# Shaping a nanobody against a Geobacillus DUF5082 protein

The target was a DUF5082 domain-containing protein from Geobacillus, possibly a single domain of it. Its site lay on helices, where charged and polar side chains surrounded a few hydrophobic ones.

Target sequence: MSEEHEIGEGIQVSSTLESIEKEIKRRAYETAISILRSYQGQVHEAMGEFRDGIRSFHRANDEYIPHWQGEAREAYEWIYADLKQLETRIGTTADELVDEISREIARLRRKIEEL

Starting nanobody: QVQLQESGGGLVMTGGSLRLSCAVSGRTSSLNSVAWFRQAPGKEREFVSGMYLEIDITYSADSVKDRFTISRDKTKNTVYLQMNSLKPEDTAVYYCAARLPSRRGTVRNLEPYNYWGQGTQVTVSS

A model of the two together, with the target as the first chain:
């Protein structure tokens, strides 16, 4: 609908169509927000499971580490350090994604308010 | 545009509990996130706990995640920090902060926060 720009309008018919278009947009925005919330929650949950997995890996080896010596201990420490570094890199990206989705949800809410 | 007012601080014994409140007023519908930061004497201001206002996702610093809980009462436009099992190292001025969607960063980052309260003192004695 582009009213003052082109159309114009049985005014009563134009008003009804405009009202219907606003409702369609509102529902579309609300649907997008719902999908974004679900995805955001899944990202947050998956990252939590990844972090928990790394810590469980370390705890599972905790009883053996004091008995490891030399090359075996050094190898374990390198692997665990690599996992922690990976956790940091992936975790930062996941947190940034959650933040970007939150900002998009806020933007969509403002678009709904503008209807 | 937005004003933040902390309350609920005070003196408490080790092992005790306090609940801080952050009353948010003004144009609150435009905010992205709210977080609590704290600053102990001689230290840098640090992230404690924060939340995104549109979703049920919260974050807490590792040092407090099992003891502190952030929550929100939308009807009162108030964000809370429930602090349990308090320790002397939790002694600090606690600040509430809020962030607009245009500010990039995560809920944990201090720099993106646009609005700050005046702070409320929490002192934990042995």
């Amino acid at each position: 609908m582009s009213e003052e720009h082109e159309i114009g309008e049985g005014i009563q018919v134009s008003s009804t169509l405009e009202s219907i278009e606003k409702e369609i947009k509102r529902r579309a925005y609300e649907t997008a927000i719902s999908i974004l919330r679900s995805y955001q929650g899944q990202v947050h949950e998956a990252m939590g499971e990844f972090r928990d997995g790394i810590r469980s890996f370390h705890r599972a080896n905790d009883e053996y580490i004091p008995h490891w010596q030399g090359e075996a201990r050094e190898a374990y420490e390198w692997i665990y350090a690599d996992l922690k570094q990976l956790e940091t890199r992936i975790g930062t990206t996941a947190d940034e994604l959650v933040d970007e989705i939150s900002r998009e949800i806020a933007r969509l809410r403002r678009k709904i308010e503008e209807l | 545009q937005v004003q933040l007012q902390e309350s609920g601080g005070g003196l408490v014994m080790t092992g005790g509990s306090l609940r801080l409140s952050c009353a948010v007023s003004g144009r609150t519908s435009s905010l992205n996130s709210v977080a609590w930061f704290r600053q102990a004497p001689g230290k840098e201001r640090e992230f404690v706990s924060g939340m995104y206002l549109e979703i049920d996702i919260t974050y807490s610093a590792d040092s407090v995640k099992d003891r502190f809980t952030i929550s929100r009462d939308k009807t009162k436009n108030t964000v809370y920090l429930q602090m349990n099992s308090l320790k002397p190292e939790d002694t600090a001025v606690y600040y509430c902060a809020a962030r607009l969607p245009s500010r990039r960063g995560t809920v944990r980052n201090l720099e993106p926060y646009n609005y700050w309260g005046q702070g409320t003192q929490v002192t934990v004695s042995s």

Residues are numbered sequentially along each chain. The nanobody's CDR2 loop lay against target Arg37, Gln40, His44 and a stretch from Val98 to Arg109, while CDR3 reached target residues from Asp95 to Ala106. All structures were predicted, and every outcome was computed from their interfaces, not measured. Each round modified the best design so far, called the incumbent.

## Round 1

Changing binder tyrosine 52 to histidine and glutamate 54 to aspartate weakened the modelled interaction. Tyr52 had hydrogen-bonded to target Asp99, and Glu54 had formed salt bridges with target Arg37 and Arg109. The shorter side chains may have fallen short of these partners, but the variant could not be placed reliably.

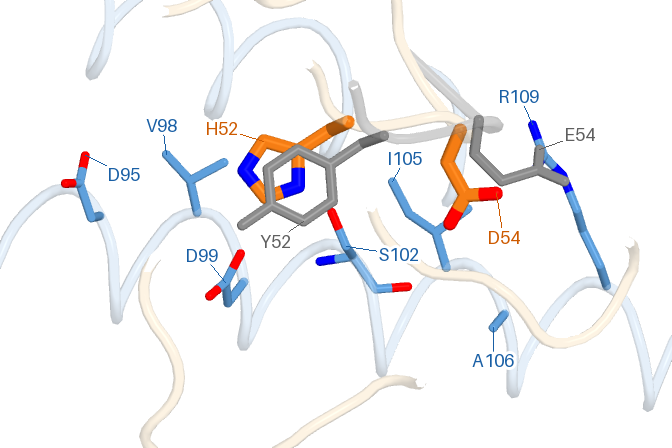
Tyrosine 52 to histidine and glutamate 54 to aspartate, with old side chains gray, new ones orange, and target residues including Asp99 and Arg109 blue. Here and below, any dashes link polar atoms that lie close in one sampled model; some don't hold up in repeat predictions, and the text doesn't count them.

## Round 2

With binder isoleucine 55 to threonine and proline 112 to threonine, the modelled interaction grew stronger, and both replacements were kept. Thr55 still rested against target Arg37 and Gln40, and added a hydrogen bond to Gln40. Elsewhere, binder Arg104 gained a salt bridge to target Glu100. The hydroxyl at 55 plausibly suited its polar surroundings, although position 112, without steady contact before or after, could have acted indirectly.

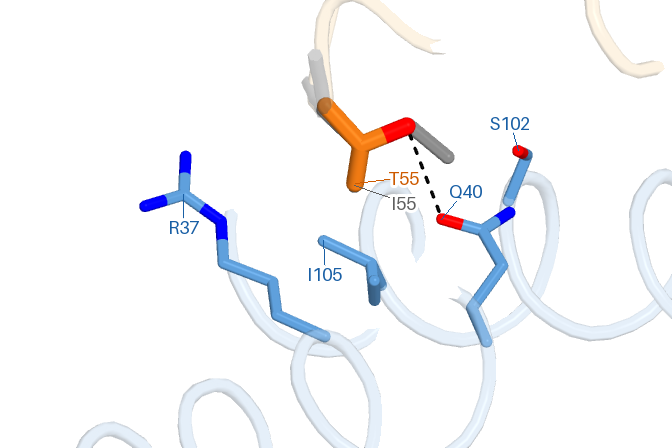
Isoleucine 55 to threonine beside target Arg37 and Gln40.

## Round 3

Binder threonine 55 to isoleucine and threonine 106 to glycine made the modelled interaction much weaker. No dependable pose emerged. Isoleucine lacked the hydroxyl for bonding to target Gln40, and glycine removed a side chain from beside target Asp95 and Glu96. Because the starting design had accommodated Ile55, Gly106 probably contributed.

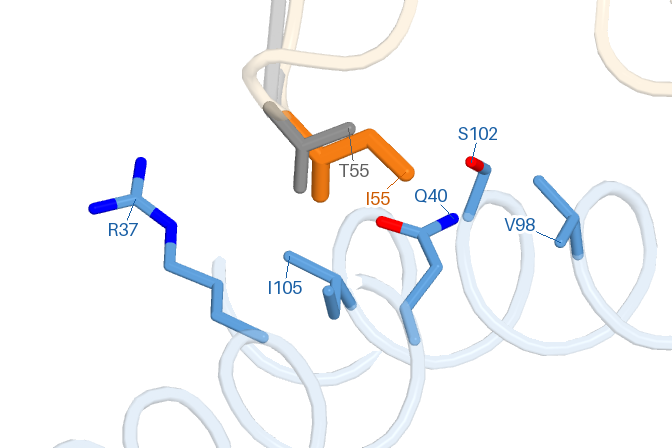
Threonine 55 to isoleucine, overlaid on the incumbent's pose near target Arg37 and Gln40.

## Round 4

Changing binder tyrosine 52 to tryptophan and threonine 55 to valine sharply weakened the modelled interaction and left the pose uncertain. Both replacements removed hydroxyls, from residues that had hydrogen-bonded to target Asp99 and Gln40 respectively. The larger indole may also have crowded target Val98 and Ser102.

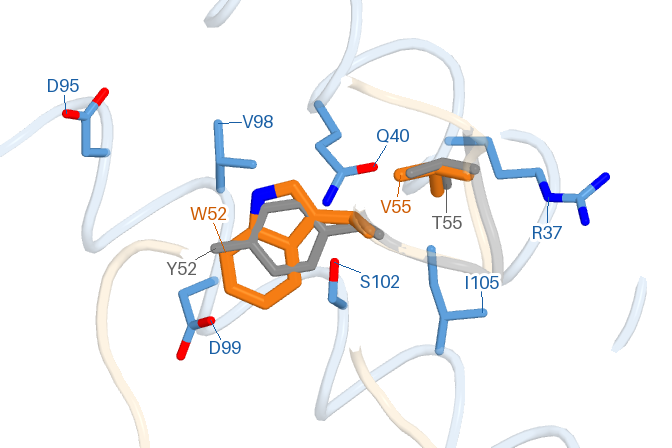
Tyrosine 52 to tryptophan and threonine 55 to valine, overlaid on the incumbent's pose near target Gln40, Val98 and Asp99.

## Round 5

After binder asparagine 32 to isoleucine and arginine 108 to glycine, the modelled interaction became much stronger, and this variant became the incumbent. In CDR1, Ile32 only grazed target Asp99, Ser102 and Arg103, as asparagine had, and now also brushed Ala106. Arg108 had paired with target Asp95 but sat near the like-charged target Arg51; glycine made no steady contact.

Binder Gly105 gained a backbone hydrogen bond to target Asp99, and binder Arg99 no longer lay close to target Arg103. Reduced repulsion and a resettled CDR3 may have outweighed the lost salt bridge, though neither replacement was tested alone.

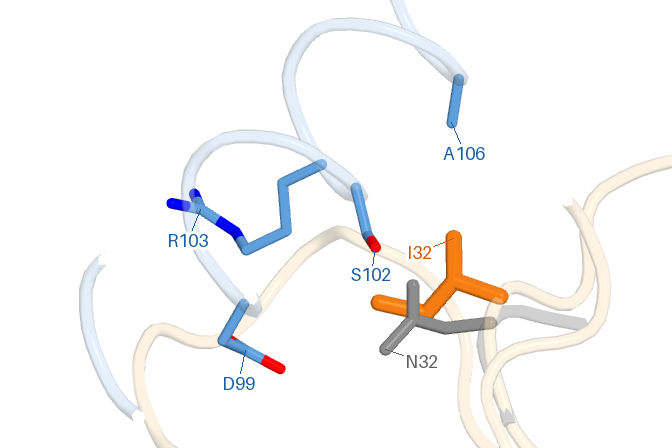
Asparagine 32 to isoleucine beside target Asp99, Ser102, Arg103 and Ala106.

## Round 6

Binder proline 101 to isoleucine and glycine 105 to methionine gave a far weaker modelled interaction, with no trustworthy pose. Both original residues had made backbone hydrogen bonds, Pro101 to target Arg103 and Gly105 to target Asp99. Proline restricts a backbone and glycine permits unusual turns, so the replacements may have reshaped CDR3.

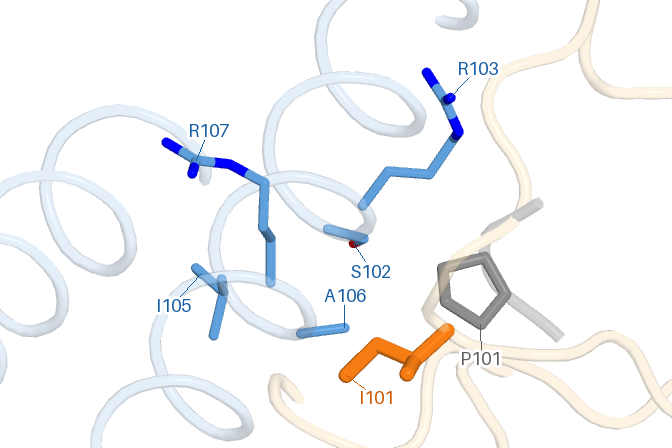
Proline 101 to isoleucine, overlaid on the incumbent's pose near target Arg103 and Ala106.

## Round 7

Changing binder isoleucine 57 to tyrosine and arginine 104 to glutamine left the modelled interaction weaker. Tyr57 kept the contacts with target Gln40 and His44 and added Gly41, but binder Thr55 lost its hydrogen bond to Gln40. Gln104 lay against target Arg103 without charge repulsion, yet gave up the salt bridge to target Glu100. The polar losses apparently outweighed the gains.

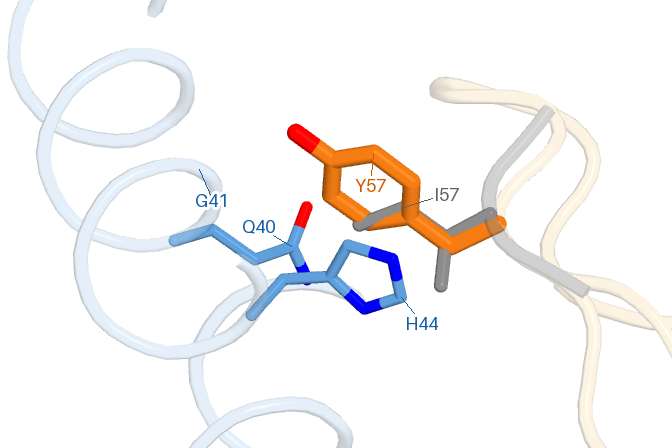
Isoleucine 57 to tyrosine beside target Gln40, Gly41 and His44.

## Round 8

With binder isoleucine 32 to proline and tyrosine 59 to glycine, the modelled interaction weakened greatly. Glycine removed the ring that had rested on target His44 and Asp95, and proline may have distorted CDR1. Without a reliable pose, these explanations remained conjecture.

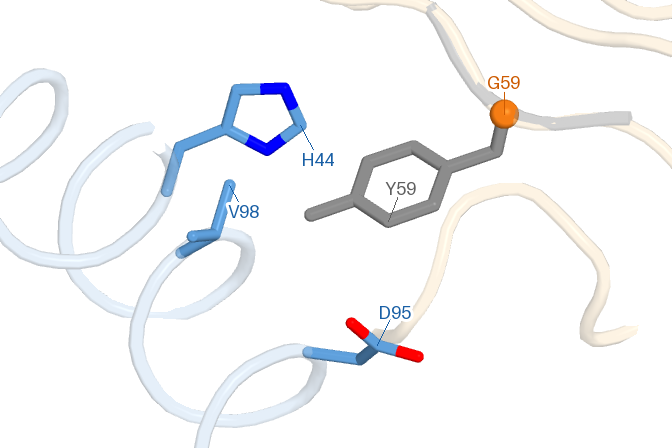
Tyrosine 59 to glycine, overlaid on the incumbent's pose near target His44, Asp95 and Val98.

## Round 9

Binder tyrosine 52 to leucine and proline 101 to aspartate produced a weaker modelled interaction. Leu52 only skimmed target Gln40, Val98 and Ser102 and lost the hydrogen bond to target Asp99. Asp101 retained the backbone bond to target Arg103, though not the packing against it, and gained a salt bridge with target Arg110. That gain seemingly could not offset the looser fit.

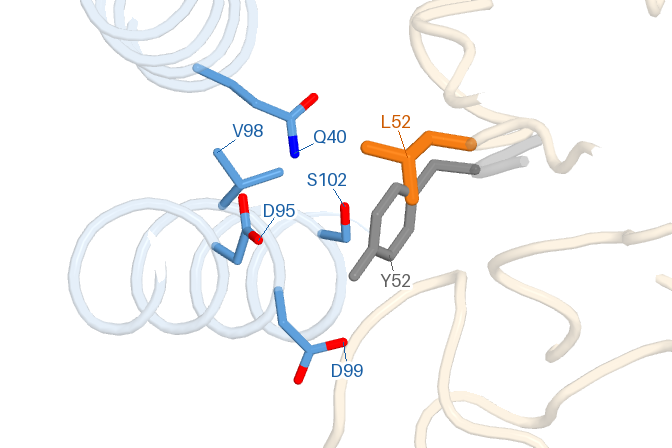
Tyrosine 52 to leucine beside target Val98, Asp99 and Ser102.

## Round 10

Changing binder tyrosine 52 to phenylalanine and isoleucine 57 to lysine made the modelled interaction far weaker, with no settled placement. Phenylalanine kept the ring but lacked the hydroxyl for target Asp99. Lysine brought a flexible, charged chain where isoleucine had fitted against target Gln40 and His44. Either could have been costly.

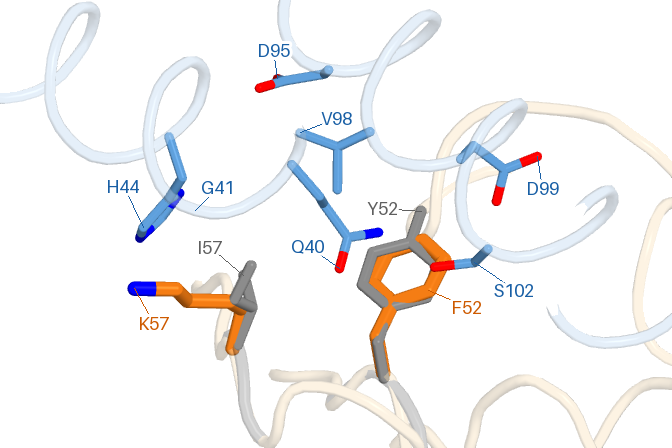
Tyrosine 52 to phenylalanine and isoleucine 57 to lysine, overlaid on the incumbent's pose near target Gln40, His44 and Asp99.

## Round 11

After binder glutamate 54 to lysine and arginine 103 to lysine, the modelled interaction was much weaker and the pose unresolved. Glu54 had bridged target Arg37 and Arg109, so lysine would have faced two positive charges. This reversal seemed the likelier cause, since the binder's own Arg103 had made only marginal contact and its replacement kept the charge.

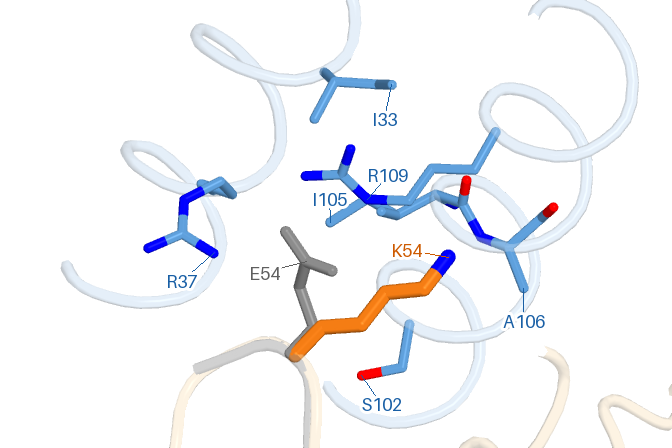
Glutamate 54 to lysine, overlaid on the incumbent's pose near target Arg37, Ile105 and Arg109.

## Round 12

Binder arginine 99 to tyrosine and glycine 105 to alanine greatly weakened the modelled interaction. Both original residues had held target Asp99, one by a salt bridge and the other through its backbone. Tyrosine removed the charge, and even alanine's methyl group might have strained the loop, but no credible pose was available to show this.

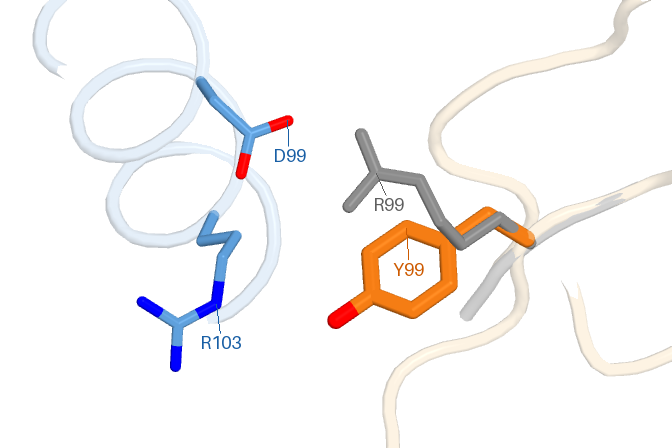
Arginine 99 to tyrosine, overlaid on the incumbent's pose near target Asp99 and Arg103.

## Round 13

With binder isoleucine 57 to threonine and glycine 105 to proline, the modelled interaction became far weaker and its geometry uncertain. Threonine offered less nonpolar surface to target Gln40 and His44. Proline, rigid and without an amide hydrogen, probably could not reproduce glycine's backbone bond to target Asp99.

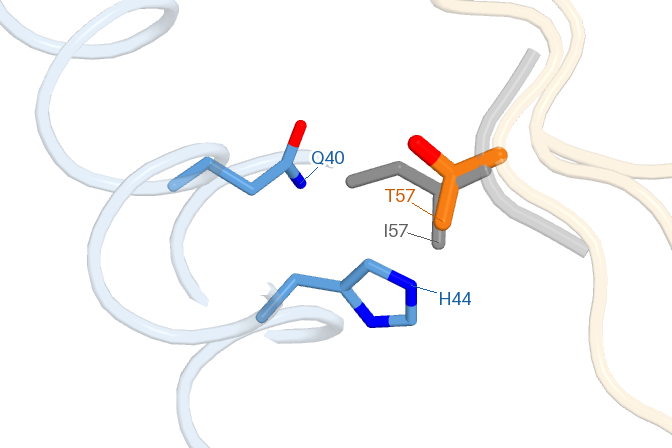
Isoleucine 57 to threonine, overlaid on the incumbent's pose near target Gln40 and His44.

## Round 14

Changing binder tyrosine 52 to asparagine and threonine 55 to isoleucine weakened the modelled interaction. Asn52 hydrogen-bonded to target Ser102 but lost tyrosine's packing and its bond to target Asp99. Ile55 touched target Gln40 without a hydrogen bond and no longer met target Arg37. One new polar contact appeared insufficient compensation.

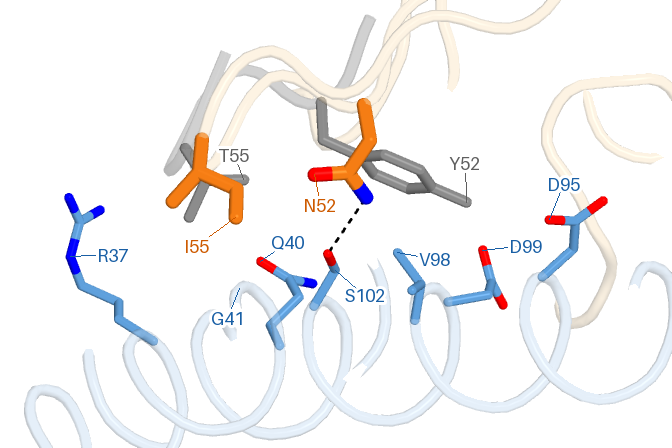
Tyrosine 52 to asparagine and threonine 55 to isoleucine beside target Arg37, Gln40, Asp99 and Ser102.

## Round 15

Binder tyrosine 52 to proline and isoleucine 57 to tryptophan left the modelled interaction much weaker, and the nanobody could not be positioned with confidence. Proline removed the ring lying on target Val98, Asp99 and Ser102 and may have bent CDR2. Tryptophan may have been too bulky beside target Gln40 and His44.

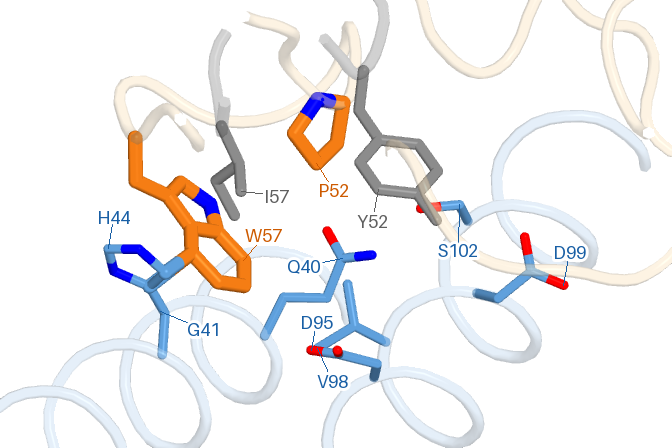
Tyrosine 52 to proline and isoleucine 57 to tryptophan, overlaid on the incumbent's pose near target His44, Val98 and Asp99.

## Round 16

After binder isoleucine 32 to leucine and proline 101 to alanine, the modelled interaction was essentially unchanged, and the incumbent stayed. Leu32 settled more closely against target Ser102 and Arg103. Ala101 kept the backbone bond to target Arg103 but lost proline's packing. Binder Glu54 lost its salt bridge to target Arg37 while gaining contact with target Ala106. Gains and losses apparently balanced.

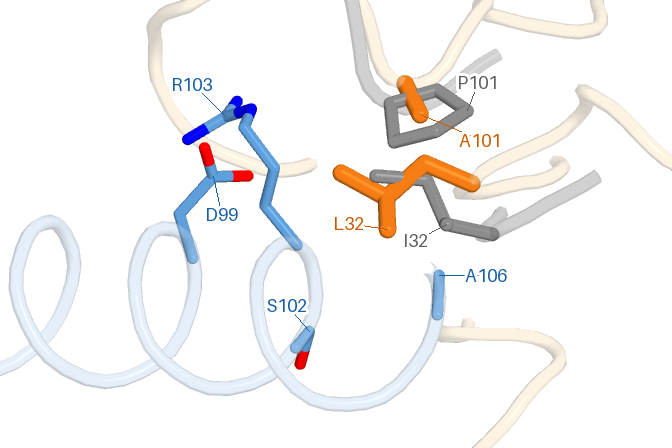
Isoleucine 32 to leucine and proline 101 to alanine beside target Ser102, Arg103 and Ala106.

## What the target wanted

The best design came from round 5 and carried four replacements: asparagine 32 to isoleucine, isoleucine 55 to threonine, arginine 108 to glycine and proline 112 to threonine. Its modelled interaction was much stronger than the starting design's, although the interface was predicted with only moderate confidence.

Final nanobody: QVQLQESGGGLVMTGGSLRLSCAVSGRTSSLISVAWFRQAPGKEREFVSGMYLETDITYSADSVKDRFTISRDKTKNTVYLQMNSLKPEDTAVYYCAARLPSRRGTVGNLETYNYWGQGTQVTVSS

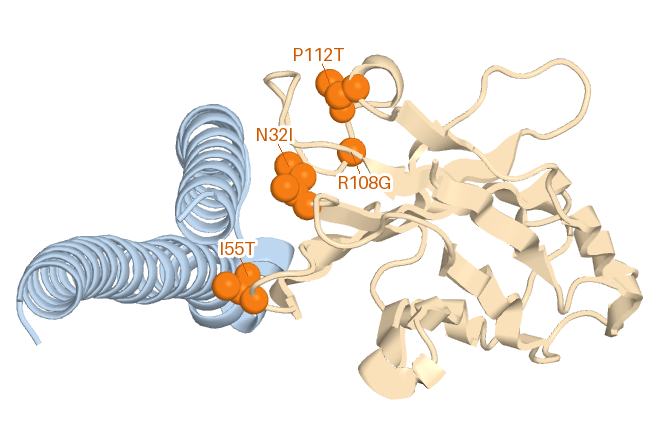
The final complex, with the target pale blue, the binder pale orange and side chains differing from the start as orange spheres.

Because replacements came in pairs, preferences at single positions remained inferences. In the binder's CDR2, the predictions favored tyrosine at 52, with a ring for target Val98 and a hydroxyl for target Asp99, and glutamate at 54, between target Arg37 and Arg109. They also favored a small hydrogen-bonding residue at 55 facing target Gln40, with isoleucine at 57 and tyrosine at 59 against target His44.

In CDR3, they favored Arg99 and Gly105 holding target Asp99, Arg104 pairing with target Glu100, and Thr106 covering target Asp95 and Glu96. Binder positions 32 and 101 allowed some latitude, accepting leucine and alanine together. The predictions argued against positive charge at binder 54 and perhaps 108, bulky rings at 57, any side chain at 105, and loss of the hydroxyls at 52 and 55.